The target is UPF0102 protein DEI91_14270, from a bacterium of the Terrabacteria group, and the sequence may be one domain of it. The site covers one face of a helix, a neighbouring strand and nearby loops.

Target sequence: MTNRAAPRIPADQRRSTGMTGERHAVEWLERRGFQIIDRNWRCARGEIDVVARTGDTIVFVEVKTRTGQSAGHPFEAVTPQKLARIRRLVPAWFHANRDETARVIRIDCIAVTIVGDHVAIEHIEAIG

Starting 93-residue minibinder: MKLKEYFKNFLKKGKKKPPSFILEAKDKKIIEILKKNKFVKELKELKFENESLPAAFVFIEDPEKFKEFLKNLIKFLKFKGIDDIEVYSEEEE

Structure prediction before any mutation:
């Protein structure tokens, strides 16, 4: 998918072959200038994988990961039910993080494919 | 979920703590009412990027005052002829 894993990726990313899809997603966001606010945030009703800030926008990120045995298949879209659940968790997150503010809220998906030492990232902005 | 349905569910569950709550403000008059409401301790005006309409995060400390707030908001919508609005809370099913 991308030559960035082999020739252009920093040495510490190459050493991250055992890293989770979530860690890859966080590094991807950080390199693009996002500030990571929360990881694996949980409440009684569910979990948000990553919460990040870019400017006046807070982005709630669903991370999907697949590895070698499933890498040949298209990623399944985030279902309407999952999107509705994430939207219901947004007020819970703000309730727990009352010092945080934003003008815009966005829900994104980051799809991570890991095959051996190679990592491919697809960042799908504003999925619902 | 629509506000009226949310309110019915809220009454059934006997809440002991303030719920988390975001509403879609289809009409700017809703935002103005929220800003003046004496029960609202925190108000965050927001916008979902995929939506054209503003939204608001509303925090009310007292569950009994939250119940009164919902009742009065429903009355306001009816009085102004504003259709029922979408709300978001981790407490809905």
């Amino acid at each position: 998918m991308t030559n960035r894993a082999a020739p252009r990726i920093p040495a510490d990313q190459r050493r991250s072959t055992g890293m989770t899809g979530e860690r890859h997603a966080v590094e991807w966001l950080e390199r693009r200038g996002f500030q990571i606010i929360d990881r694996n945030w949980r409440c009684a009703r569910g979990e948000i994988d990553v919460v990040a800030r870019t400017g006046d926008t807070i982005v709630f990120v669903e991370v999907k990961t697949r590895t070698g045995q499933s890498a040949g298949h298209p990623f399944e879209a985030v279902t309407p039910q999952k999107l509705a659940r994430i939207r219901r968790l947004v007020p819970a997150w703000f309730h727990a993080n009352r010092d945080e503010t934003a003008r815009v809220i966005r829900i994104d998906c980051i799809a991570v494919t890991i095959v051996g030492d190679h990592v491919a990232i697809e960042h799908i902005e504003a999925i619902g | 979920m629509k506000l009226k349905e949310y309110f019915k569910n809220f009454l059934k569950k006997g809440k002991k703590k303030p719920p988390s709550f975001i509403l879609e403000a289809k009409d700017k008059k809703i935002i103005e009412i929220l800003k003046k409401n004496k029960f609202v301790k925190e108000l965050k005006e927001l916008k979902f990027e995929n939506e054209s309409l503003p939204a608001a995060f509303v925090f009310i400390e007292d569950p009994e005052k939250f119940k009164e707030f919902l009742k009065n908001l429903i009355k306001f919508l009816k009085f102004k002829g504003i259709d029922d609005i979408e709300v978001y809370s981790e407490e809905e099913e």

The target's helix presents R87, R88, V90, P91, A92, F94 and H95, its strand runs through I105 and R106, and loops contribute R45 and R98. All structures and effects of substitutions here are inferred from computer predictions, not measured. Each design is made from, and compared with, the best so far, which I call the template. Substitutions always refer to the binder.

The first design combines E42G and F59N. All told, it is predicted to bind the target much more weakly. In the template, both strand residues rest against the target's R98, and F59 also covers its H95. The variant cannot be placed reliably, but losing an aromatic surface and putting flexible glycine in a strand are both plausible costs.

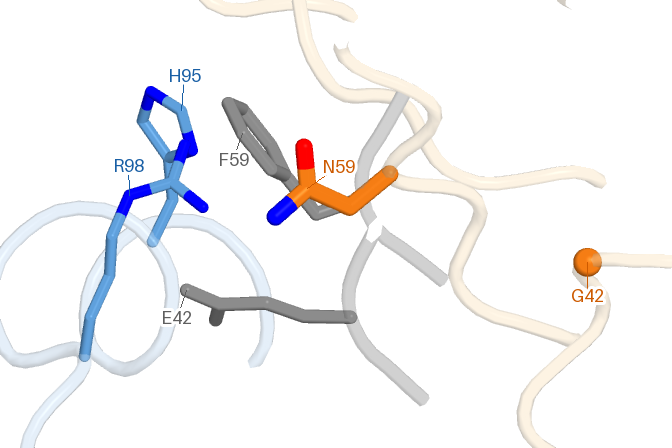
F59N and E42G near the target's H95 and R98, with old side chains gray, new ones orange and target residues blue. Throughout, dashed lines are the polar contacts of just the one model drawn; the text follows the consensus of the predictions, so the two can differ.

When you put F21W and E91S into the binder, predicted affinity falls sharply. F21, in the first strand, only grazes the target's P91, while loop residue E91 forms a salt bridge with the target's R45. Serine cannot supply that charge, though without a dependable model of the complex, the bulky tryptophan remains just as suspect.

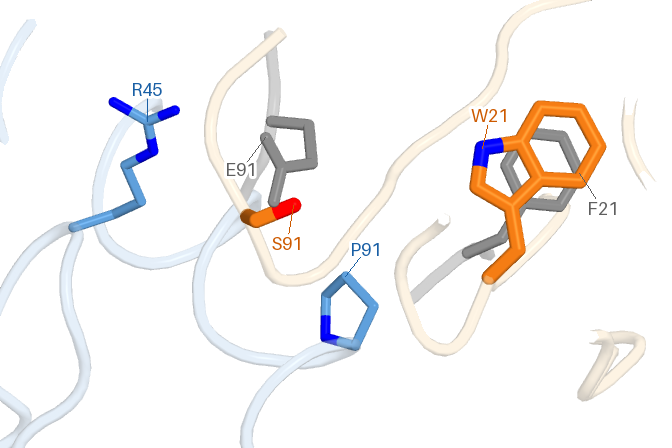
E91S and F21W laid onto the template's pose, with the target's R45 and P91.

The E45M plus E90S design shows poorer predicted binding. Binder position 45 is peripheral with either side chain. Loop residue E90, however, lies against the target's R45 and A92 and makes a backbone hydrogen bond with its R88. Serine sits by the target's P91, A92 and H95 instead, without that bond, so the loop may be less well anchored.

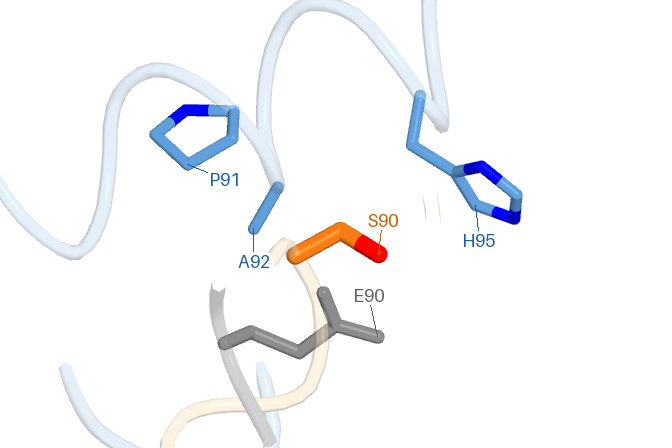
E90S with the target's P91, A92 and H95, the old binder laid onto the new pose.

Carrying L46V and S89G, the binder is expected to bind worse than the template. From the second strand, L46 reaches the target's F94 and I105, whereas the shorter valine reaches only I105. Position 89 stays marginal, and binder S20 and E42 lose some packing. Reduced hydrophobic coverage could explain the result, as could a looser loop from the glycine.

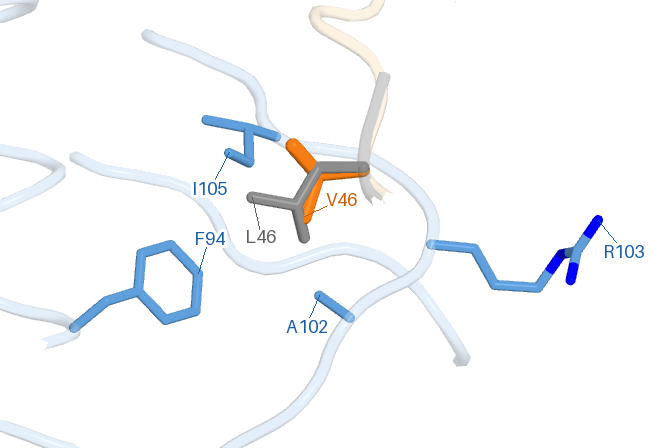
L46V beside the target's F94, A102, R103 and I105.

For S20V, F59M, E90P and E91D together, the affinity prediction is a steep decline. V20 keeps contact with the target's H95 but cannot make serine's hydrogen bond to the A92 backbone, and M59 touches the target's R98 but no longer H95. P90 gives up the backbone bond to the target's R88 for one to A44, and the shorter D91 loses the bridge to R45. The whole binder shifts, so no single substitution can be blamed.

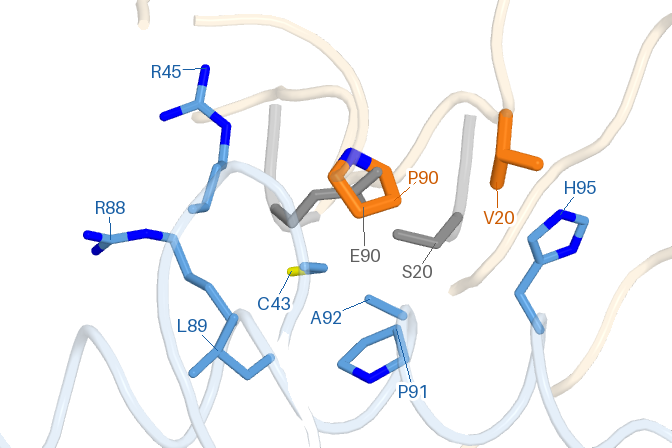
E90P and S20V among the target's R45, R88, P91, A92 and H95.

All told, the design with E49T and E92K binds more weakly in the prediction. T49 keeps the backbone hydrogen bond to the target's I105 but loses glutamate's salt bridge to R106. In the binder's tail, E92 lies against the target's R88, while lysine hardly reaches it. Repulsion between like charges is a reasonable guess, although the two substitutions are not separated.

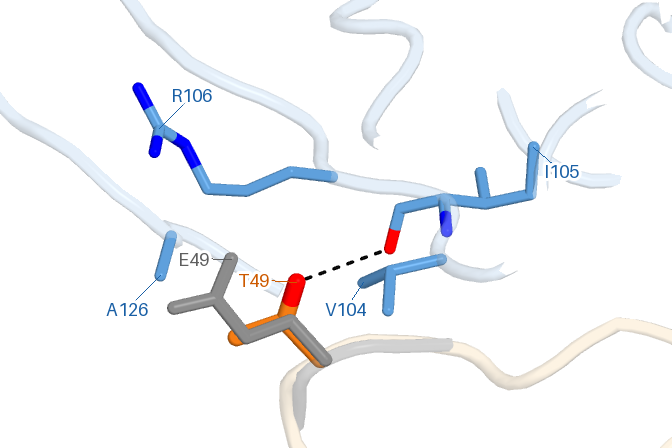
E49T beside the target's V104, I105, R106 and A126.

Put in F21P and N50D, and modelled affinity drops a long way. Loop residue N50 rests on the target's G128, which aspartate only brushes. The binder shifts, and its S20 loses its packing against the target's P91, A92 and H95. Proline lacks the backbone NH used in strand pairing, so it may distort the strand right beside S20.

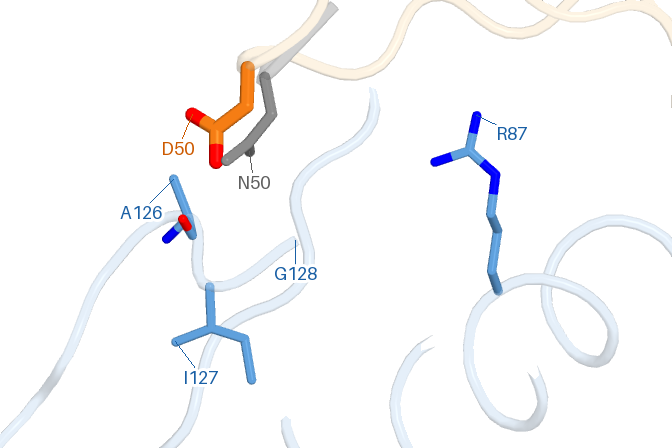
N50D near the target's R87, A126, I127 and G128.

The E51L plus Y88E design shows far poorer predicted binding. Both original residues engage the target's R87: loop residue E51 through a salt bridge, and strand residue Y88 through a hydrogen bond and a ring that also meets the target's P91. The variant has no trustworthy placement, but leucine cannot pair with a charge, and glutamate cannot replace a ring's flat surface.

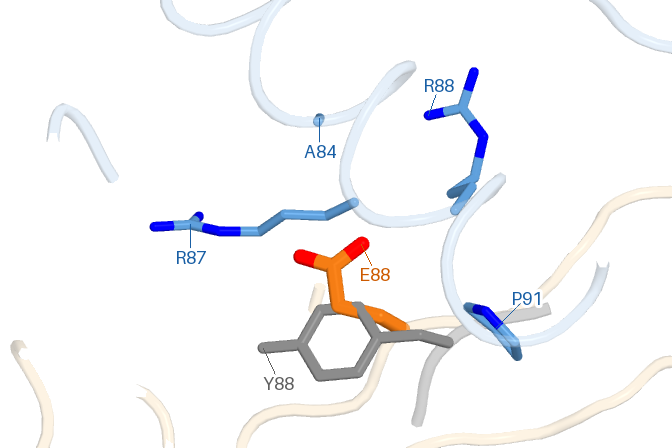
Y88E with the target's A84, R87, R88 and P91.

Carrying S20F and E90A, the binder is predicted to do much worse than the template. S20 and E90 both sit against the target's A92 and hydrogen-bond in that area. The replacements have no polar side-chain groups, and alanine offers little surface. That may matter, but the modelled complex is too uncertain to show it.

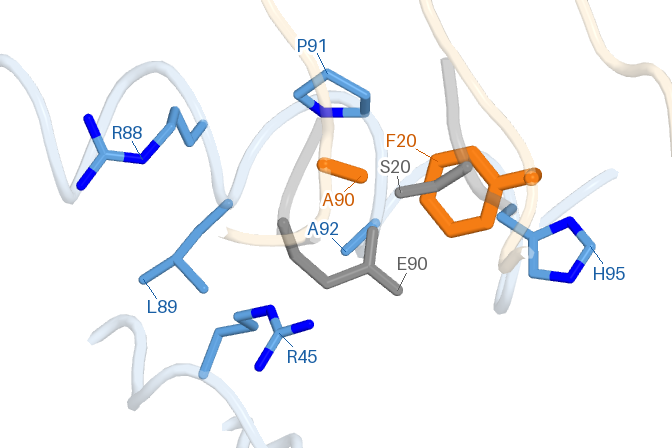
S20F and E90A near the target's R45, R88, P91, A92 and H95.

With S20E, I22Y, F59L and E90D, the affinity forecast is again a large decline, with no reliable binding position. This design puts a charge beside the target's P91 and A92, enlarges the strand residue touching its V90, removes the ring over its H95 and shortens the side chain by its R45. Any of these could contribute.

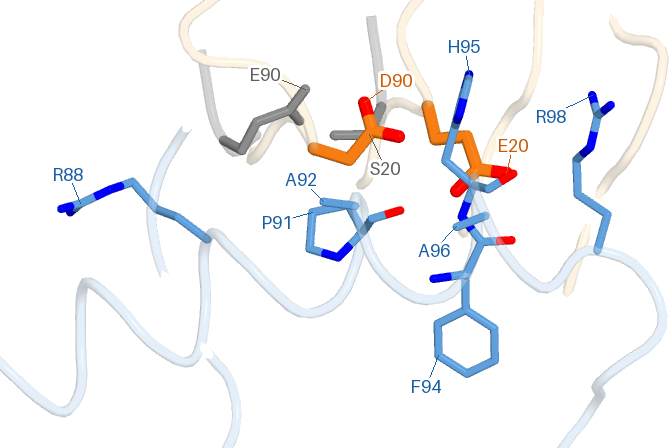
S20E and E90D laid onto the template's pose, with target residues including R88, P91, A92 and H95.

All told, the E49S plus F59M design is predicted to bind more strongly. S49 keeps the backbone hydrogen bond to the target's I105 and still touches R106, though without a salt bridge. Flexible, nonpolar M59 covers the target's H95 and R98 as phenylalanine did, and binder S20 gains a hydrogen bond to H95 while losing some packing.

These contacts do not clearly explain the gain. They do suggest that the R106 salt bridge is dispensable, so its loss is an unconvincing explanation for the earlier E49T plus E92K result. Both substitutions enter the template.

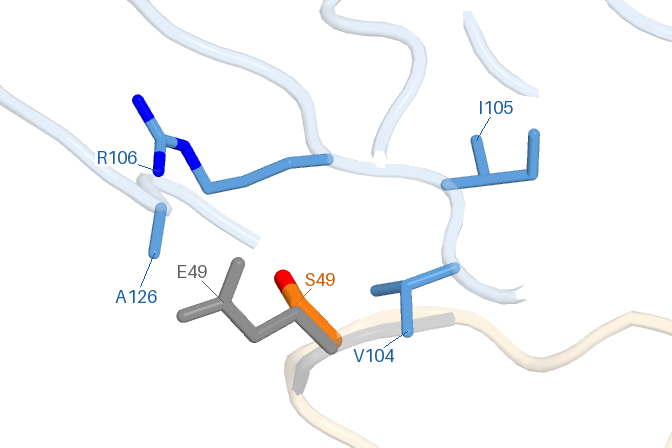
E49S beside the target's V104, I105, R106 and A126.

When you put E24F and E42L into this template, predicted affinity falls heavily. Strand residue E24 now forms a salt bridge with the target's R87, while E42 is at the fringe of its R98. The variant cannot be positioned with confidence, but swapping acids for hydrophobic groups probably suits these arginines badly.

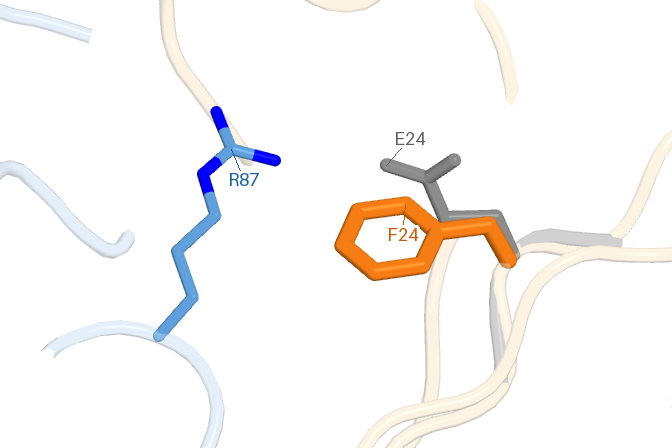
E24F laid onto the template's pose, with the target's R87.

The design with L46P, K47L, N50T and F57S shows much poorer predicted binding and no credible complex. In the template, K47 pairs its backbone with the target's R103 and I105, and a proline next door could disrupt that pairing. The design also alters N50, which hydrogen-bonds to the target's A126 backbone, and strips the F57 ring from the target's P91, F94 and H95.

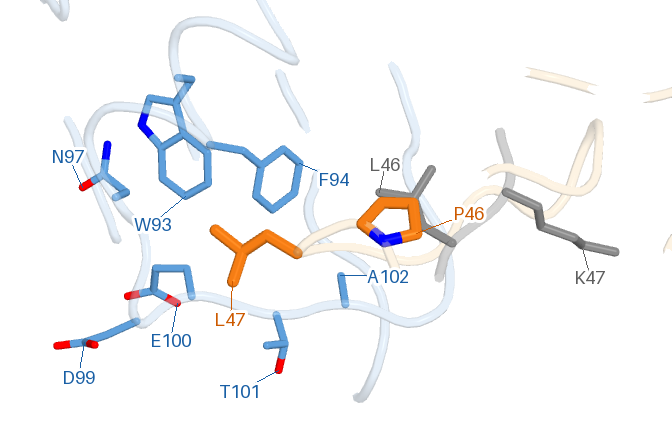
K47L and L46P laid onto the template's pose, with target residues including F94, E100, T101 and A102.

Carrying K47R and F57Y, the binder is expected to bind better than the template. R47 preserves the positive charge and the backbone bonds to the target's R103 and I105. In the third strand, Y57 keeps a ring against the target's P91 and F94 and adds a hydroxyl. Binder K41 also no longer sits close to the like-charged target R98. The source of the gain is unclear, and both substitutions carry forward.

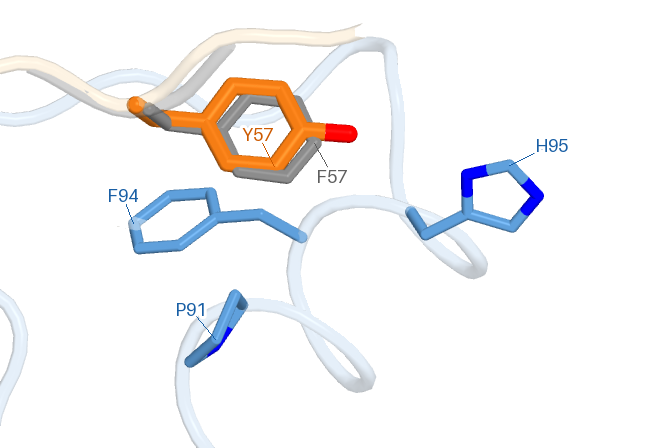
F57Y against the target's P91, F94 and H95.

For S20H, L46F, F48W and I74V, the affinity prediction is an improvement over the template. H20 settles against the target's P91 and H95, which serine only skims in this template. F46 keeps leucine's contact with the target's I105, and W48 adds the target's V90 to phenylalanine's R87 and I105 contacts. Position 74, in a helix, has no consistent target contact before or after. Fuller coverage by rings is a plausible explanation, and all four are kept.

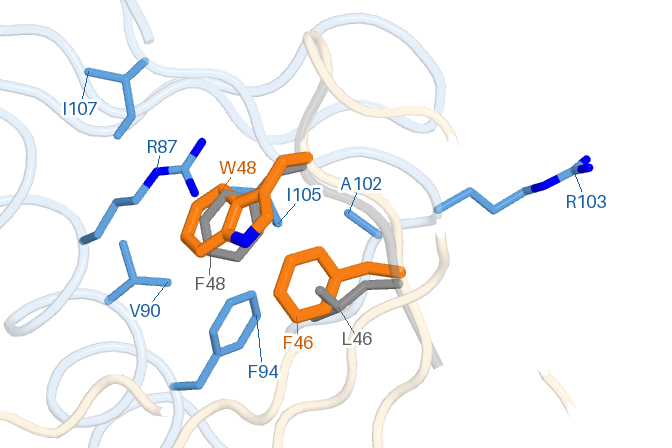
F48W and L46F among target residues including R87, V90, F94 and I105.

All told, the design with I22V and W48F is predicted to bind about as well as the template. Both smaller side chains lose the target's V90, but V22 still meets its P91 and F48 its R87 and I105. Meanwhile, binder F46 gains contact with the target's F94. Touching V90 therefore seems optional, and tryptophan alone may not account for the previous gain. The template stays.

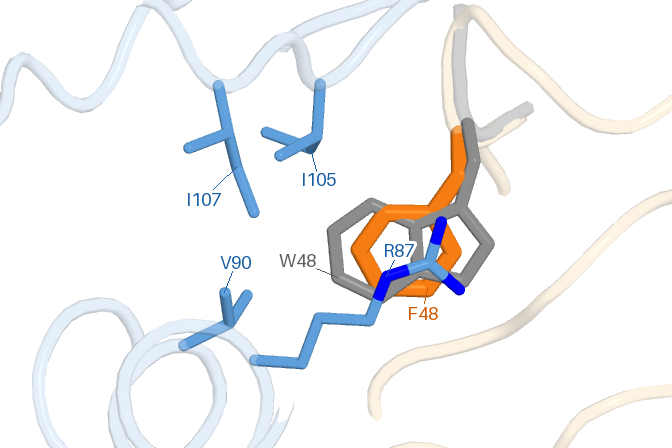
W48F with the target's R87, V90, I105 and I107.

The best design overall carries S20H, L46F, K47R, F48W, E49S, F57Y, F59M and I74V. It is predicted to bind far better than the start, with a confidently modelled interface.

Its sequence: MKLKEYFKNFLKKGKKKPPHFILEAKDKKIIEILKKNKFVKELKEFRWSNESLPAAYVMIEDPEKFKEFLKNLVKFLKFKGIDDIEVYSEEEE

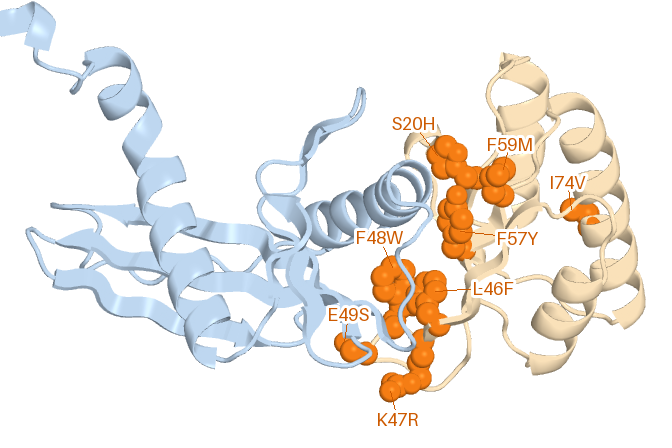
The final complex, with the target pale blue, the binder pale orange and side chains that differ from the start as orange spheres.

So what does this target want? The predictions favor a binder whose backbone at 47 and 49 pairs with the target's R103 and I105, with room for arginine at 47 and a small serine at 49. They favor large hydrophobic side chains at 46 and 48 over the target's I105, with either phenylalanine or tryptophan at 48. Against the helix, they favor histidine at 20, isoleucine or valine at 22 and tyrosine at 57, which in the best design also hydrogen-bonds to the target's H95. Methionine suits nearby position 59.

Around that core, the predictions favor acidic and polar partners for the target's arginines: binder E24, N50, E51 and Y88 for R87, E42 for R98, and E90 to E92 for R45 and R88. Avoid prolines or glycines in the contacting strands, stripping the rings from 57 or 88, and replacing E90, since every design that does so fares worse. Because the substitutions always come in groups, these preferences are inferences from combinations.